Engineer: The target is an esterase from Wolinella succinogenes, with this sequence: MHFLYIHGFASSGESHKAKALKAGLAPYEVMTPTLSYVPSLAFQTLRQLVDESLAQKEELTLIGASLGGYYATQLSWLYNLKAILINPAITPYETLKLAIGEIINYSTKERFLWTHAHLEELKTLYTPHPDESKLLLLLQKGDELLNYLDALKRFPKAKNIIEEGGNHQFQGIERHIEMILHFAKGEDA

The starting minibinder is: MSVEELLERAVAIIQSAYEGGELSPEEADAYLEYLERIAKRYKKKGFNGKEIYKKIIIFLLALQ

Computed backbone of the complex, before any changes:
Amino acid sequence: MHFLYIHGFASSGESHKAKALKAGLAPYEVMTPTLSYVPSLAFQTLRQLVDESLAQKEELTLIGASLGGYYATQLSWLYNLKAILINPAITPYETLKLAIGEIINYSTKERFLWTHAHLEELKTLYTPHPDESKLLLLLQKGDELLNYLDALKRFPKAKNIIEEGGNHQFQGIERHIEMILHFAKGEDA
Amino acid sequence: MSVEELLERAVAIIQSAYEGGELSPEEADAYLEYLERIAKRYKKKGFNGKEIYKKIIIFLLALQ
Repeated sequence: MHFLYIHGFASSGESHKAKALKAGLAPYEVMTPTLSYVPSLAFQTLRQLVDESLAQKEELTLIGASLGGYYATQLSWLYNLKAILINPAITPYETLKLAIGEIINYSTKERFLWTHAHLEELKTLYTPHPDESKLLLLLQKGDELLNYLDALKRFPKAKNIIEEGGNHQFQGIERHIEMILHFAKGEDA
Repeated sequence: MSVEELLERAVAIIQSAYEGGELSPEEADAYLEYLERIAKRYKKKGFNGKEIYKKIIIFLLALQ
């Protein structure tokens, strides 16, 4: 069993959540790539990693946070893979309009320009009809950036864990390591 | 959510990460210092509330 962690907007594979998942899921391998801010390049990188893992005949489960959850949803559909979605972005092409302009990624120190063209790229990655049986939602009602109800409306048939309180960062992801493993191993392909 | 509420949430997240050993004292101080500068700009006459709101949101996204 291998895992691919997909970080959110302006974050990195060296984030606190990425480190917590890598440590908690040991000894299973957890890939934590740092992705381009450009959606088409980020998704191309993810497809290459998935293609390589499947070519080696490894079992792969996706873990996506925020914007990474949006990417994970599309990869889950294209490759028929299980995905854990942590406070996932549902319509990032709308919610990331507020980020138009110069952005500083405090995790990587990169400065970049976020544009309407990037929002159009996100629209092309929308998954019209995902297989919700492959999805596990980890949601915190206290998410100050994204409304957890949007995820429930988007994925009404997906399994979910909903915690009272919390935040967008999903501090305390360690509490769910056993459920993540159980979901990843729970059904044969 | 108001700018004040977002600033309070950002401070709490930094403090929790520091107490949990995820941030060094120097890193935590740097982040808190940045938030103090944002709070000072928010209180200034003629500030752009939309720009301040955006800065806090991007900061919170980066803490993932």

Analyst: Every structure and outcome here is a computed prediction, and none is confirmed by experiment.

Engineer: What does Ile58 to Met do in the binder's third helix?

Analyst: Predicted affinity is about unchanged, so the starting design remains the running best. Ile58 rests against the target's Ile103, and the longer Met also reaches Phe9 and Ala99. Meanwhile, the binder's Arg9 loses its hydrogen bond to the backbone of target Gly166, so gain and loss may cancel.

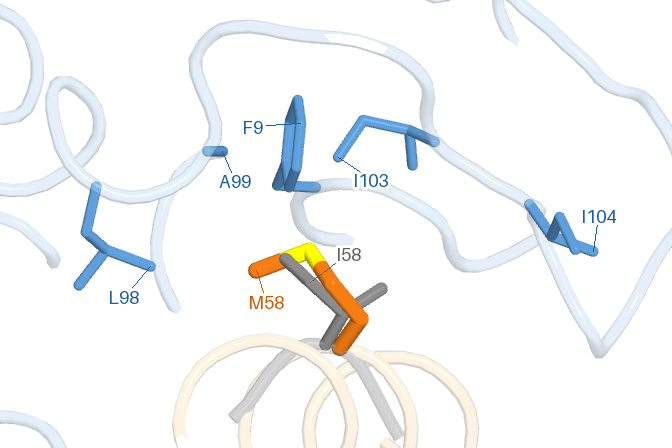
Ile58 to Met near Phe9, Ala99 and Ile103, with the old side chain gray, the new one orange and target residues blue. Throughout, dashed lines are the polar contacts of just the one model drawn; the text counts only contacts that most of the models share.

Engineer: How about Tyr34 to His, in the second helix?

Analyst: This mutant ranks better and becomes the running best. His keeps a ring against the target's Tyr106 but gives up the hydrogen bond to it. Elsewhere, binder Ser16 gains a hydrogen bond to target Gln171, and binder Ile58 and Gln64 meet target Tyr106 and Ser11 respectively, though Leu60 leaves target Leu145. The smaller ring may let the binder settle more favorably.

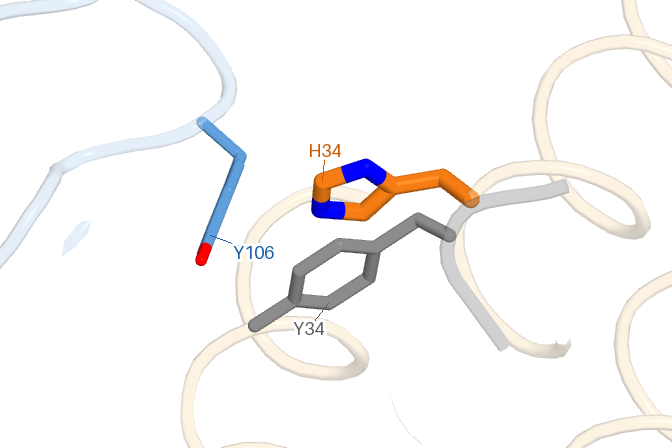
Tyr34 to His beside the target's Tyr106.

Engineer: And Lys54 to Thr, in the third helix?

Analyst: It is expected to be a weaker binder and is dropped. Lys54 lies against the target's Ala99 and hydrogen-bonds to the backbone of Ile100. The mutant has no reliable placement to inspect, but Thr is probably too short to reach that backbone.

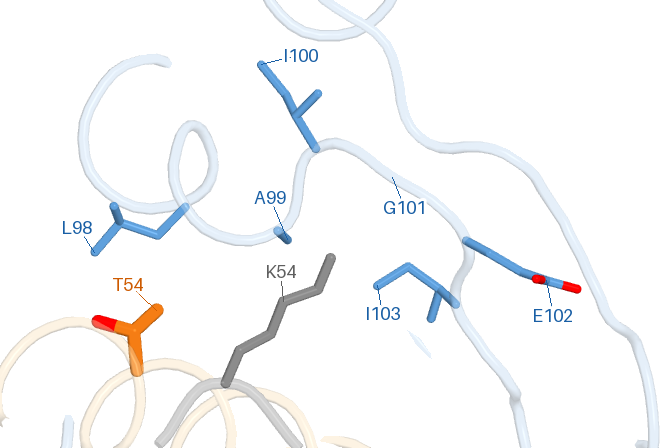
Lys54 to Thr beside target residues Leu98 through Ile103.

Engineer: What happens with Leu63 to Asp, near the end of that helix?

Analyst: The mutant ranks far worse, and the running best stands. Leu63 only grazes the target's Gln169, yet with Asp the binder cannot be placed with confidence. So faint a contact doesn't explain the drop. One possibility is that Asp, a poor helix former, unsettles the binder's tip.

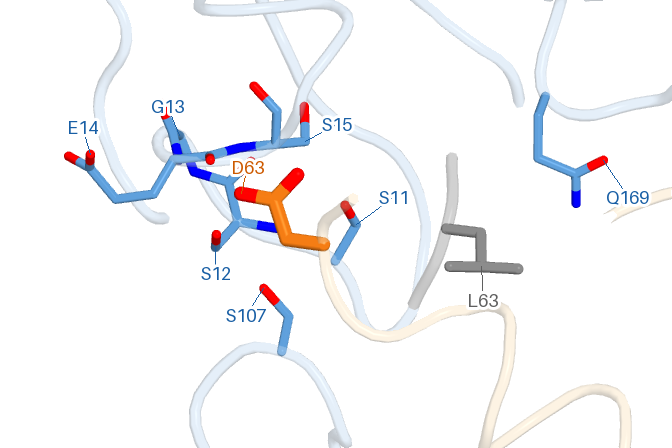
Leu63 to Asp, overlaid on the earlier pose, near the target's Ser11, Ser15 and Gln169.

Engineer: What about its neighbor, Ala62 to Glu?

Analyst: That is predicted to bind more tightly and is carried forward. Ala62 simply touches the target's Tyr106. Glu lies along Asn105 and Tyr106 and hydrogen-bonds to the backbones of Tyr106 and Ser107, plus the Ser107 side chain. A carboxylate suits those donors, which likely outweighs a few contacts lost elsewhere. The binder's Ala30 and Tyr31 also engage Tyr106 now.

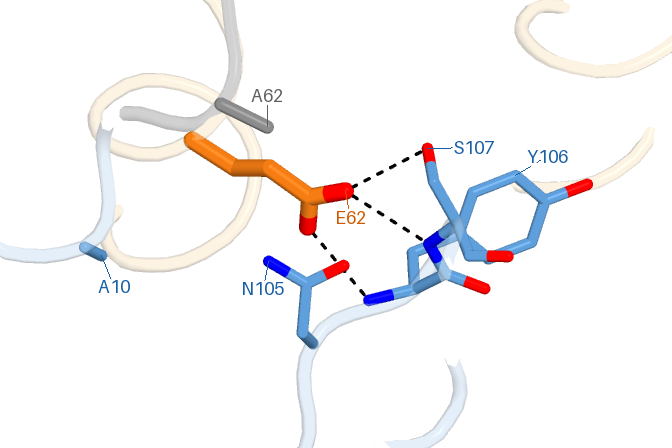
Ala62 to Glu with the target's Asn105, Tyr106 and Ser107.

Engineer: Suppose we combine Glu22 to Asp, Phe59 to Leu and Leu63 to Phe.

Analyst: Predicted affinity is far lower, so none is kept. In the running best, Glu22, in a binder loop, touches and hydrogen-bonds to the target's His16, while Phe59 meets target Tyr106 and Leu63 brushes Gln169. The mutant's position is uncertain, and this result alone cannot separate the three substitutions.

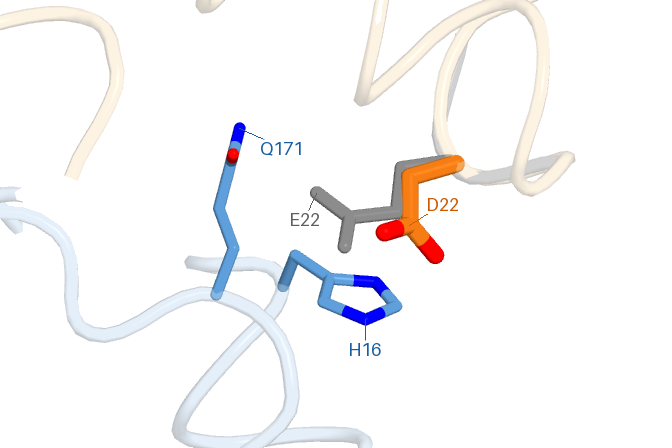
Glu22 to Asp, overlaid on the earlier pose, near the target's His16 and Gln171.

Engineer: And Ser16 to Val, Arg37 to Gln and Leu60 to Gln, one in each helix?

Analyst: The set is predicted to be very harmful and is discarded. No dependable complex emerges. Val cannot make Ser16's side-chain hydrogen bond to the target's Gln171, and Gln puts a polar group where Leu60 sits against target Glu144 and Leu145. Arg37 only skims Tyr106. Any of these could contribute.

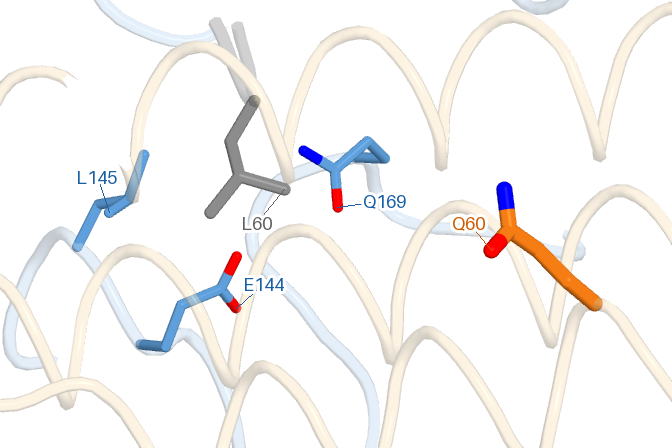
Leu60 to Gln, overlaid on the earlier pose, near the target's Glu144, Leu145 and Gln169.

Engineer: What does Lys54 to Arg do?

Analyst: It is expected to be a stronger binder and takes over as the running best. Lys hydrogen-bonds only to the target's Ile100 backbone, whereas Arg bonds to the backbones of Leu98, Ala99, Ile100 and Glu102 and leans on Leu98. Its broad guanidinium group can serve several carbonyls at once, which probably explains the gain, even as binder Met1 and Leu60 lose touch with target Glu144.

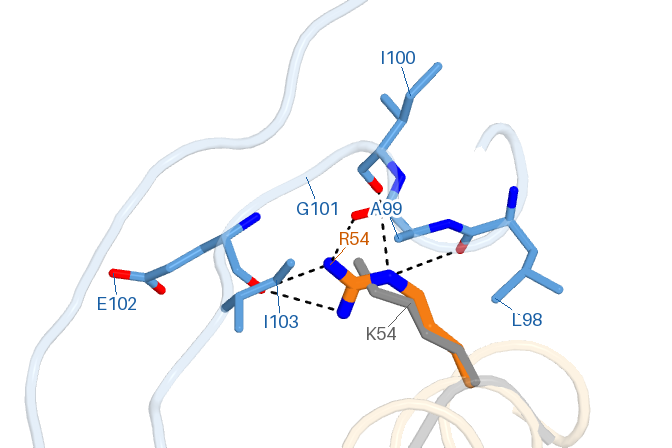
Lys54 to Arg beside the target's Leu98, Ala99, Ile100 and Glu102.

Engineer: How about Ile13 to Thr and Glu19 to Arg in the first helix, with Glu22 to Tyr?

Analyst: The combination is predicted to be harmless but no better, so it isn't adopted. Thr13 trades Ile's contact with the target's Asn167 for one with Gln169 and a hydrogen bond to Glu144. Tyr22 keeps target His16, adds Gln171 and Glu174, and bonds to the Gly172 backbone. Position 19 has no lasting contact either way. The added contacts bring no net benefit.

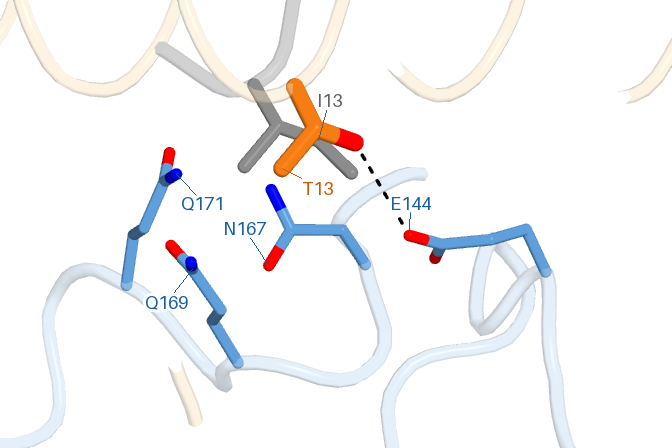
Ile13 to Thr among the target's Glu144, Asn167, Gln169 and Gln171.

Engineer: What about Ala30 to Ser, Leu61 to Tyr and Gln64 to Ala?

Analyst: Predicted affinity is higher, and all three enter the running best. Ser30, in the second helix, adds a side-chain hydrogen bond to the target's Tyr106. Leu61 touches only target Leu145, while Tyr also reaches Phe9, Leu96 and His168, a largely hydrophobic pocket suited to a ring.

At the binder's end, Ala64 gives up Gln's hydrogen bonds to target Phe9, Ser11, Ser66 and His168. It stays against His168 and Gln169, and its backbone bonds to Lys17. The smaller residue may leave room for Tyr61, but no single substitution can be credited here.

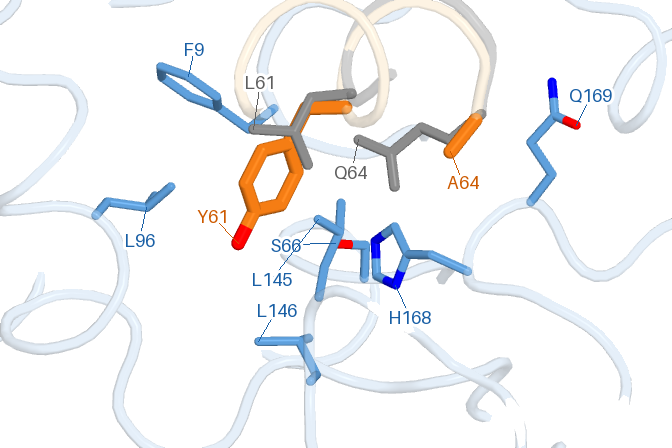
Gln64 to Ala and Leu61 to Tyr among the target's Phe9, Ser66, Leu96, Leu145 and His168.

Engineer: And Glu62 to Met?

Analyst: This mutant is predicted to bind more weakly, so Glu stays. Met touches the target's Ala10 and Tyr106 but loses the hydrogen bonds to Tyr106 and Ser107. Binder Ser30 and Tyr31 also let go of Tyr106, although His34 gains a bond to it. Length alone seems insufficient here without the carboxylate.

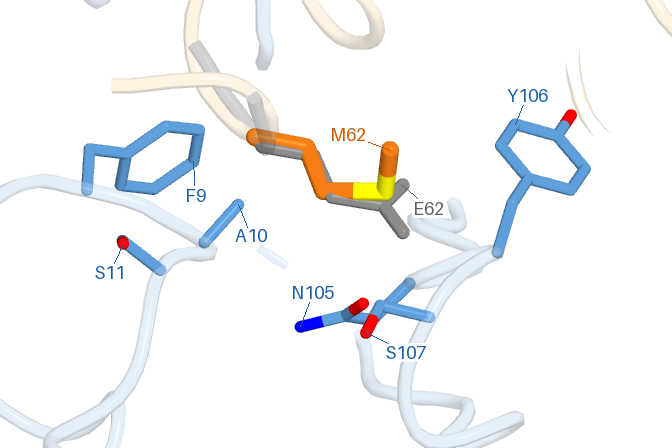
Glu62 to Met near the target's Ala10, Asn105, Tyr106 and Ser107.

Engineer: What does Ala64 to Leu do?

Analyst: It ranks worse and is set aside. The last residue moves from the target's Lys17 and His168 toward His16 and Gln171. Binder Ile13 and Ser16 lose their hydrogen bonds to Gln171, though Glu22 gains one, and Tyr61 loses target His168. The extra bulk appears to shift the binder off useful contacts.

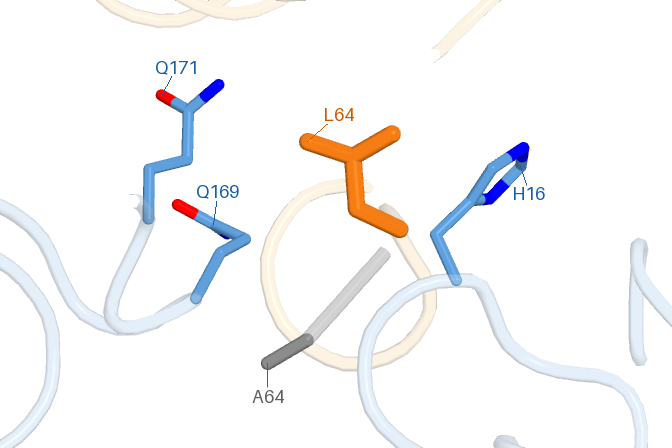
Ala64 to Leu, with the old binder overlaid on the new pose, near the target's His16, Gln169 and Gln171.

Engineer: How does Phe59 to Asp fare, in the third helix?

Analyst: It is expected to be a much weaker binder, so Phe remains. Phe59 lies against the target's Tyr106, and the mutant yields no trustworthy pose. Replacing a large nonpolar ring with a small charged group likely removes that contact and may disturb the binder's own fold.

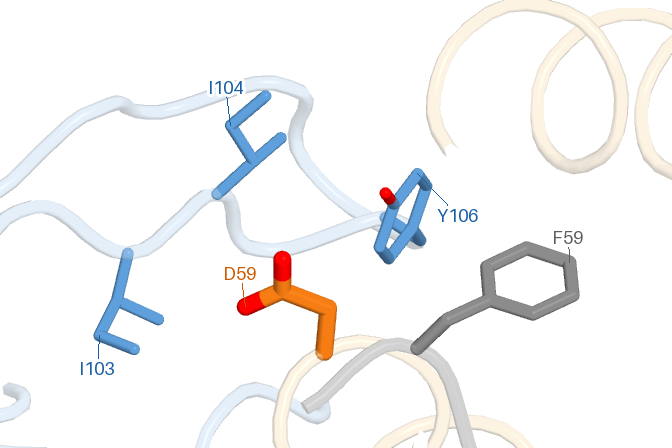
Phe59 to Asp near the target's Ile103, Ile104 and Tyr106.

Engineer: What about Tyr31 to Val, Tyr61 to Leu and Glu62 to Phe together?

Analyst: The mutant ranks far worse and is not kept. Its placement is unreliable, so only the old contacts offer clues. The substitutions remove Tyr31's ring from the target's Tyr106, Tyr61's ring from the Phe9 pocket, and the carboxylate that bonds to target Tyr106 and Ser107. Their individual shares are unknown.

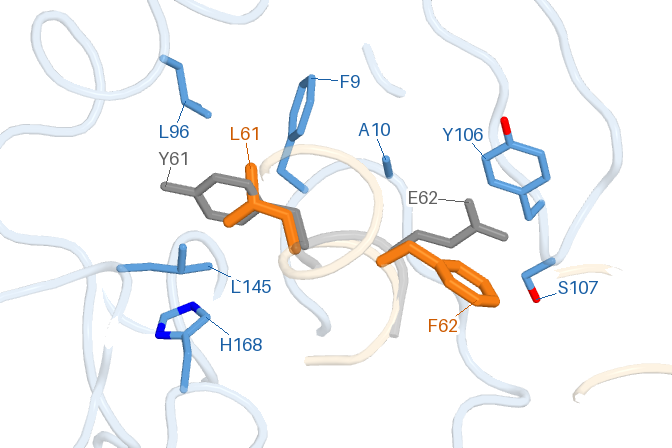
Glu62 to Phe and Tyr61 to Leu near the target's Phe9, Leu96, Tyr106, Ser107 and Leu145.

Engineer: And Leu63 to Phe by itself?

Analyst: Predicted affinity falls sharply, so Leu stays. Both residues touch the target's Gln169, and binder Glu62 even gains a contact with target Ala10, so the contacts don't explain the loss. This substitution may also account for some of the drop in the earlier triple mutant containing it.

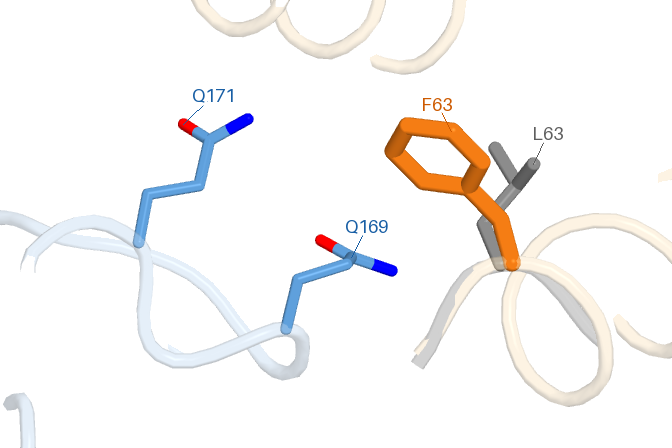
Leu63 to Phe beside the target's Gln169 and Gln171.

Engineer: What happens with Glu22 to Gln?

Analyst: It ranks about the same, leaving the running best unchanged. Gln keeps the contact with the target's His16 and removes a negative charge near target Glu174. That apparent repulsion seems to cost little, perhaps because water screens it.

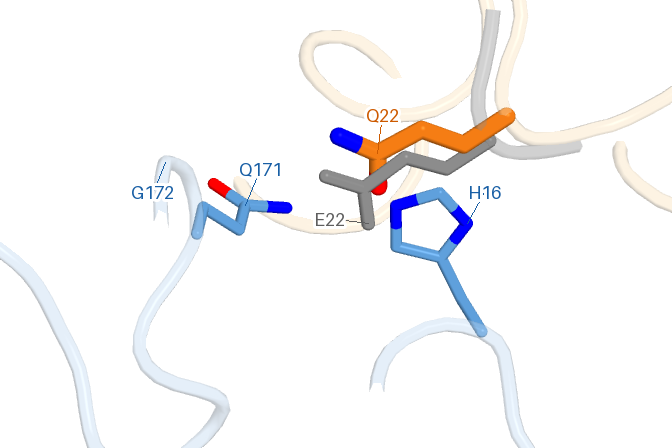
Glu22 to Gln near the target's His16, Gln171 and Gly172.

Engineer: How about Ser30 to Asn, Arg37 to Leu and Arg54 to Asn?

Analyst: This mutant is predicted to bind far more weakly and is dropped. Asn30 keeps only the backbone bond to the target's Tyr106, and Leu37 loses Arg's slight touch there. Asn54 still meets target Leu98 but makes none of Arg's backbone hydrogen bonds. Binder Phe59 and Tyr61 also lose target Tyr106 and His168 respectively. Shortening position 54 is a plausible cause, given the Thr result, but it isn't isolated here.

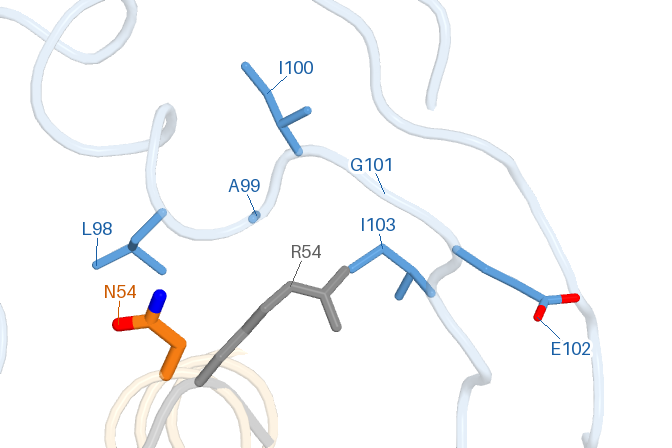
Arg54 to Asn beside target residues Leu98 through Ile103.

Engineer: And Tyr61 to Ala?

Analyst: That is predicted to be very harmful, so Tyr is retained. Ala has only glancing contact with the target's Phe9, Leu145, His168 and Gln169, and none with Leu96. Binder Ser16 and Ser30 also lose their hydrogen bonds to target Gln171 and Tyr106. Emptying the pocket seems to loosen the wider interface.

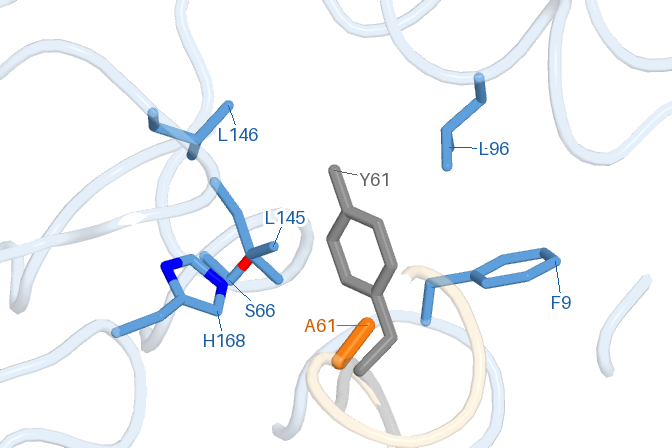
Tyr61 to Ala among the target's Phe9, Leu96, Leu145 and His168.

Engineer: Which design is best overall?

Analyst: It is the one carrying Ala30 to Ser, Tyr34 to His, Lys54 to Arg, Leu61 to Tyr, Ala62 to Glu and Gln64 to Ala. It ranks far better than the start, with a confidently predicted interface: MSVEELLERAVAIIQSAYEGGELSPEEADSYLEHLERIAKRYKKKGFNGKEIYRKIIIFLYELA

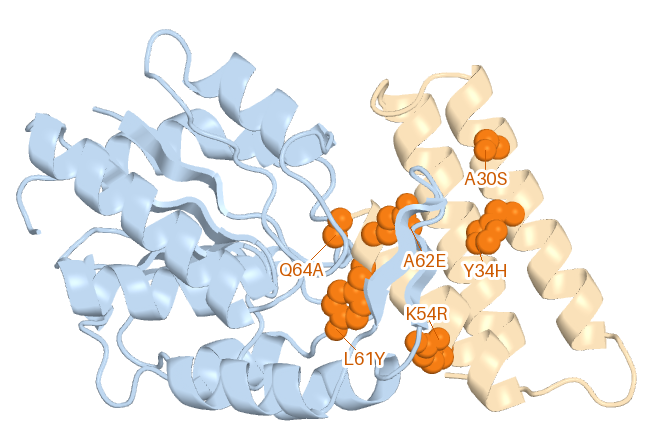
The final complex, with the target pale blue, the binder pale orange and the side chains that differ from the start as orange spheres.

Engineer: So what does this target want from a binder?

Analyst: The predictions favor an interface built around the binder's third helix. They prefer Arg at 54 for the target backbone from Leu98 to Glu102, a large ring such as Tyr at 61 for the pocket of Phe9, Leu96, Leu145 and His168, and a carboxylate at 62 for Tyr106 and Ser107. Nonpolar residues at binder positions 57, 58 and 60 cover target Leu98, Ile103 and Leu145.

The binder's Ser30, Tyr31, His34 and Phe59 surround target Tyr106, with His preferred over Tyr at 34. In the first helix, Arg9 forms a salt bridge with target Glu144, and Ser16 hydrogen-bonds to Gln171.

Binder position 22 tolerates Gln, and 58 tolerates Met. The predictions disfavor short residues at 54 or 61, Asp at 59, Met at 62, Asp or Phe in place of Leu63, and Leu in place of the small Ala64.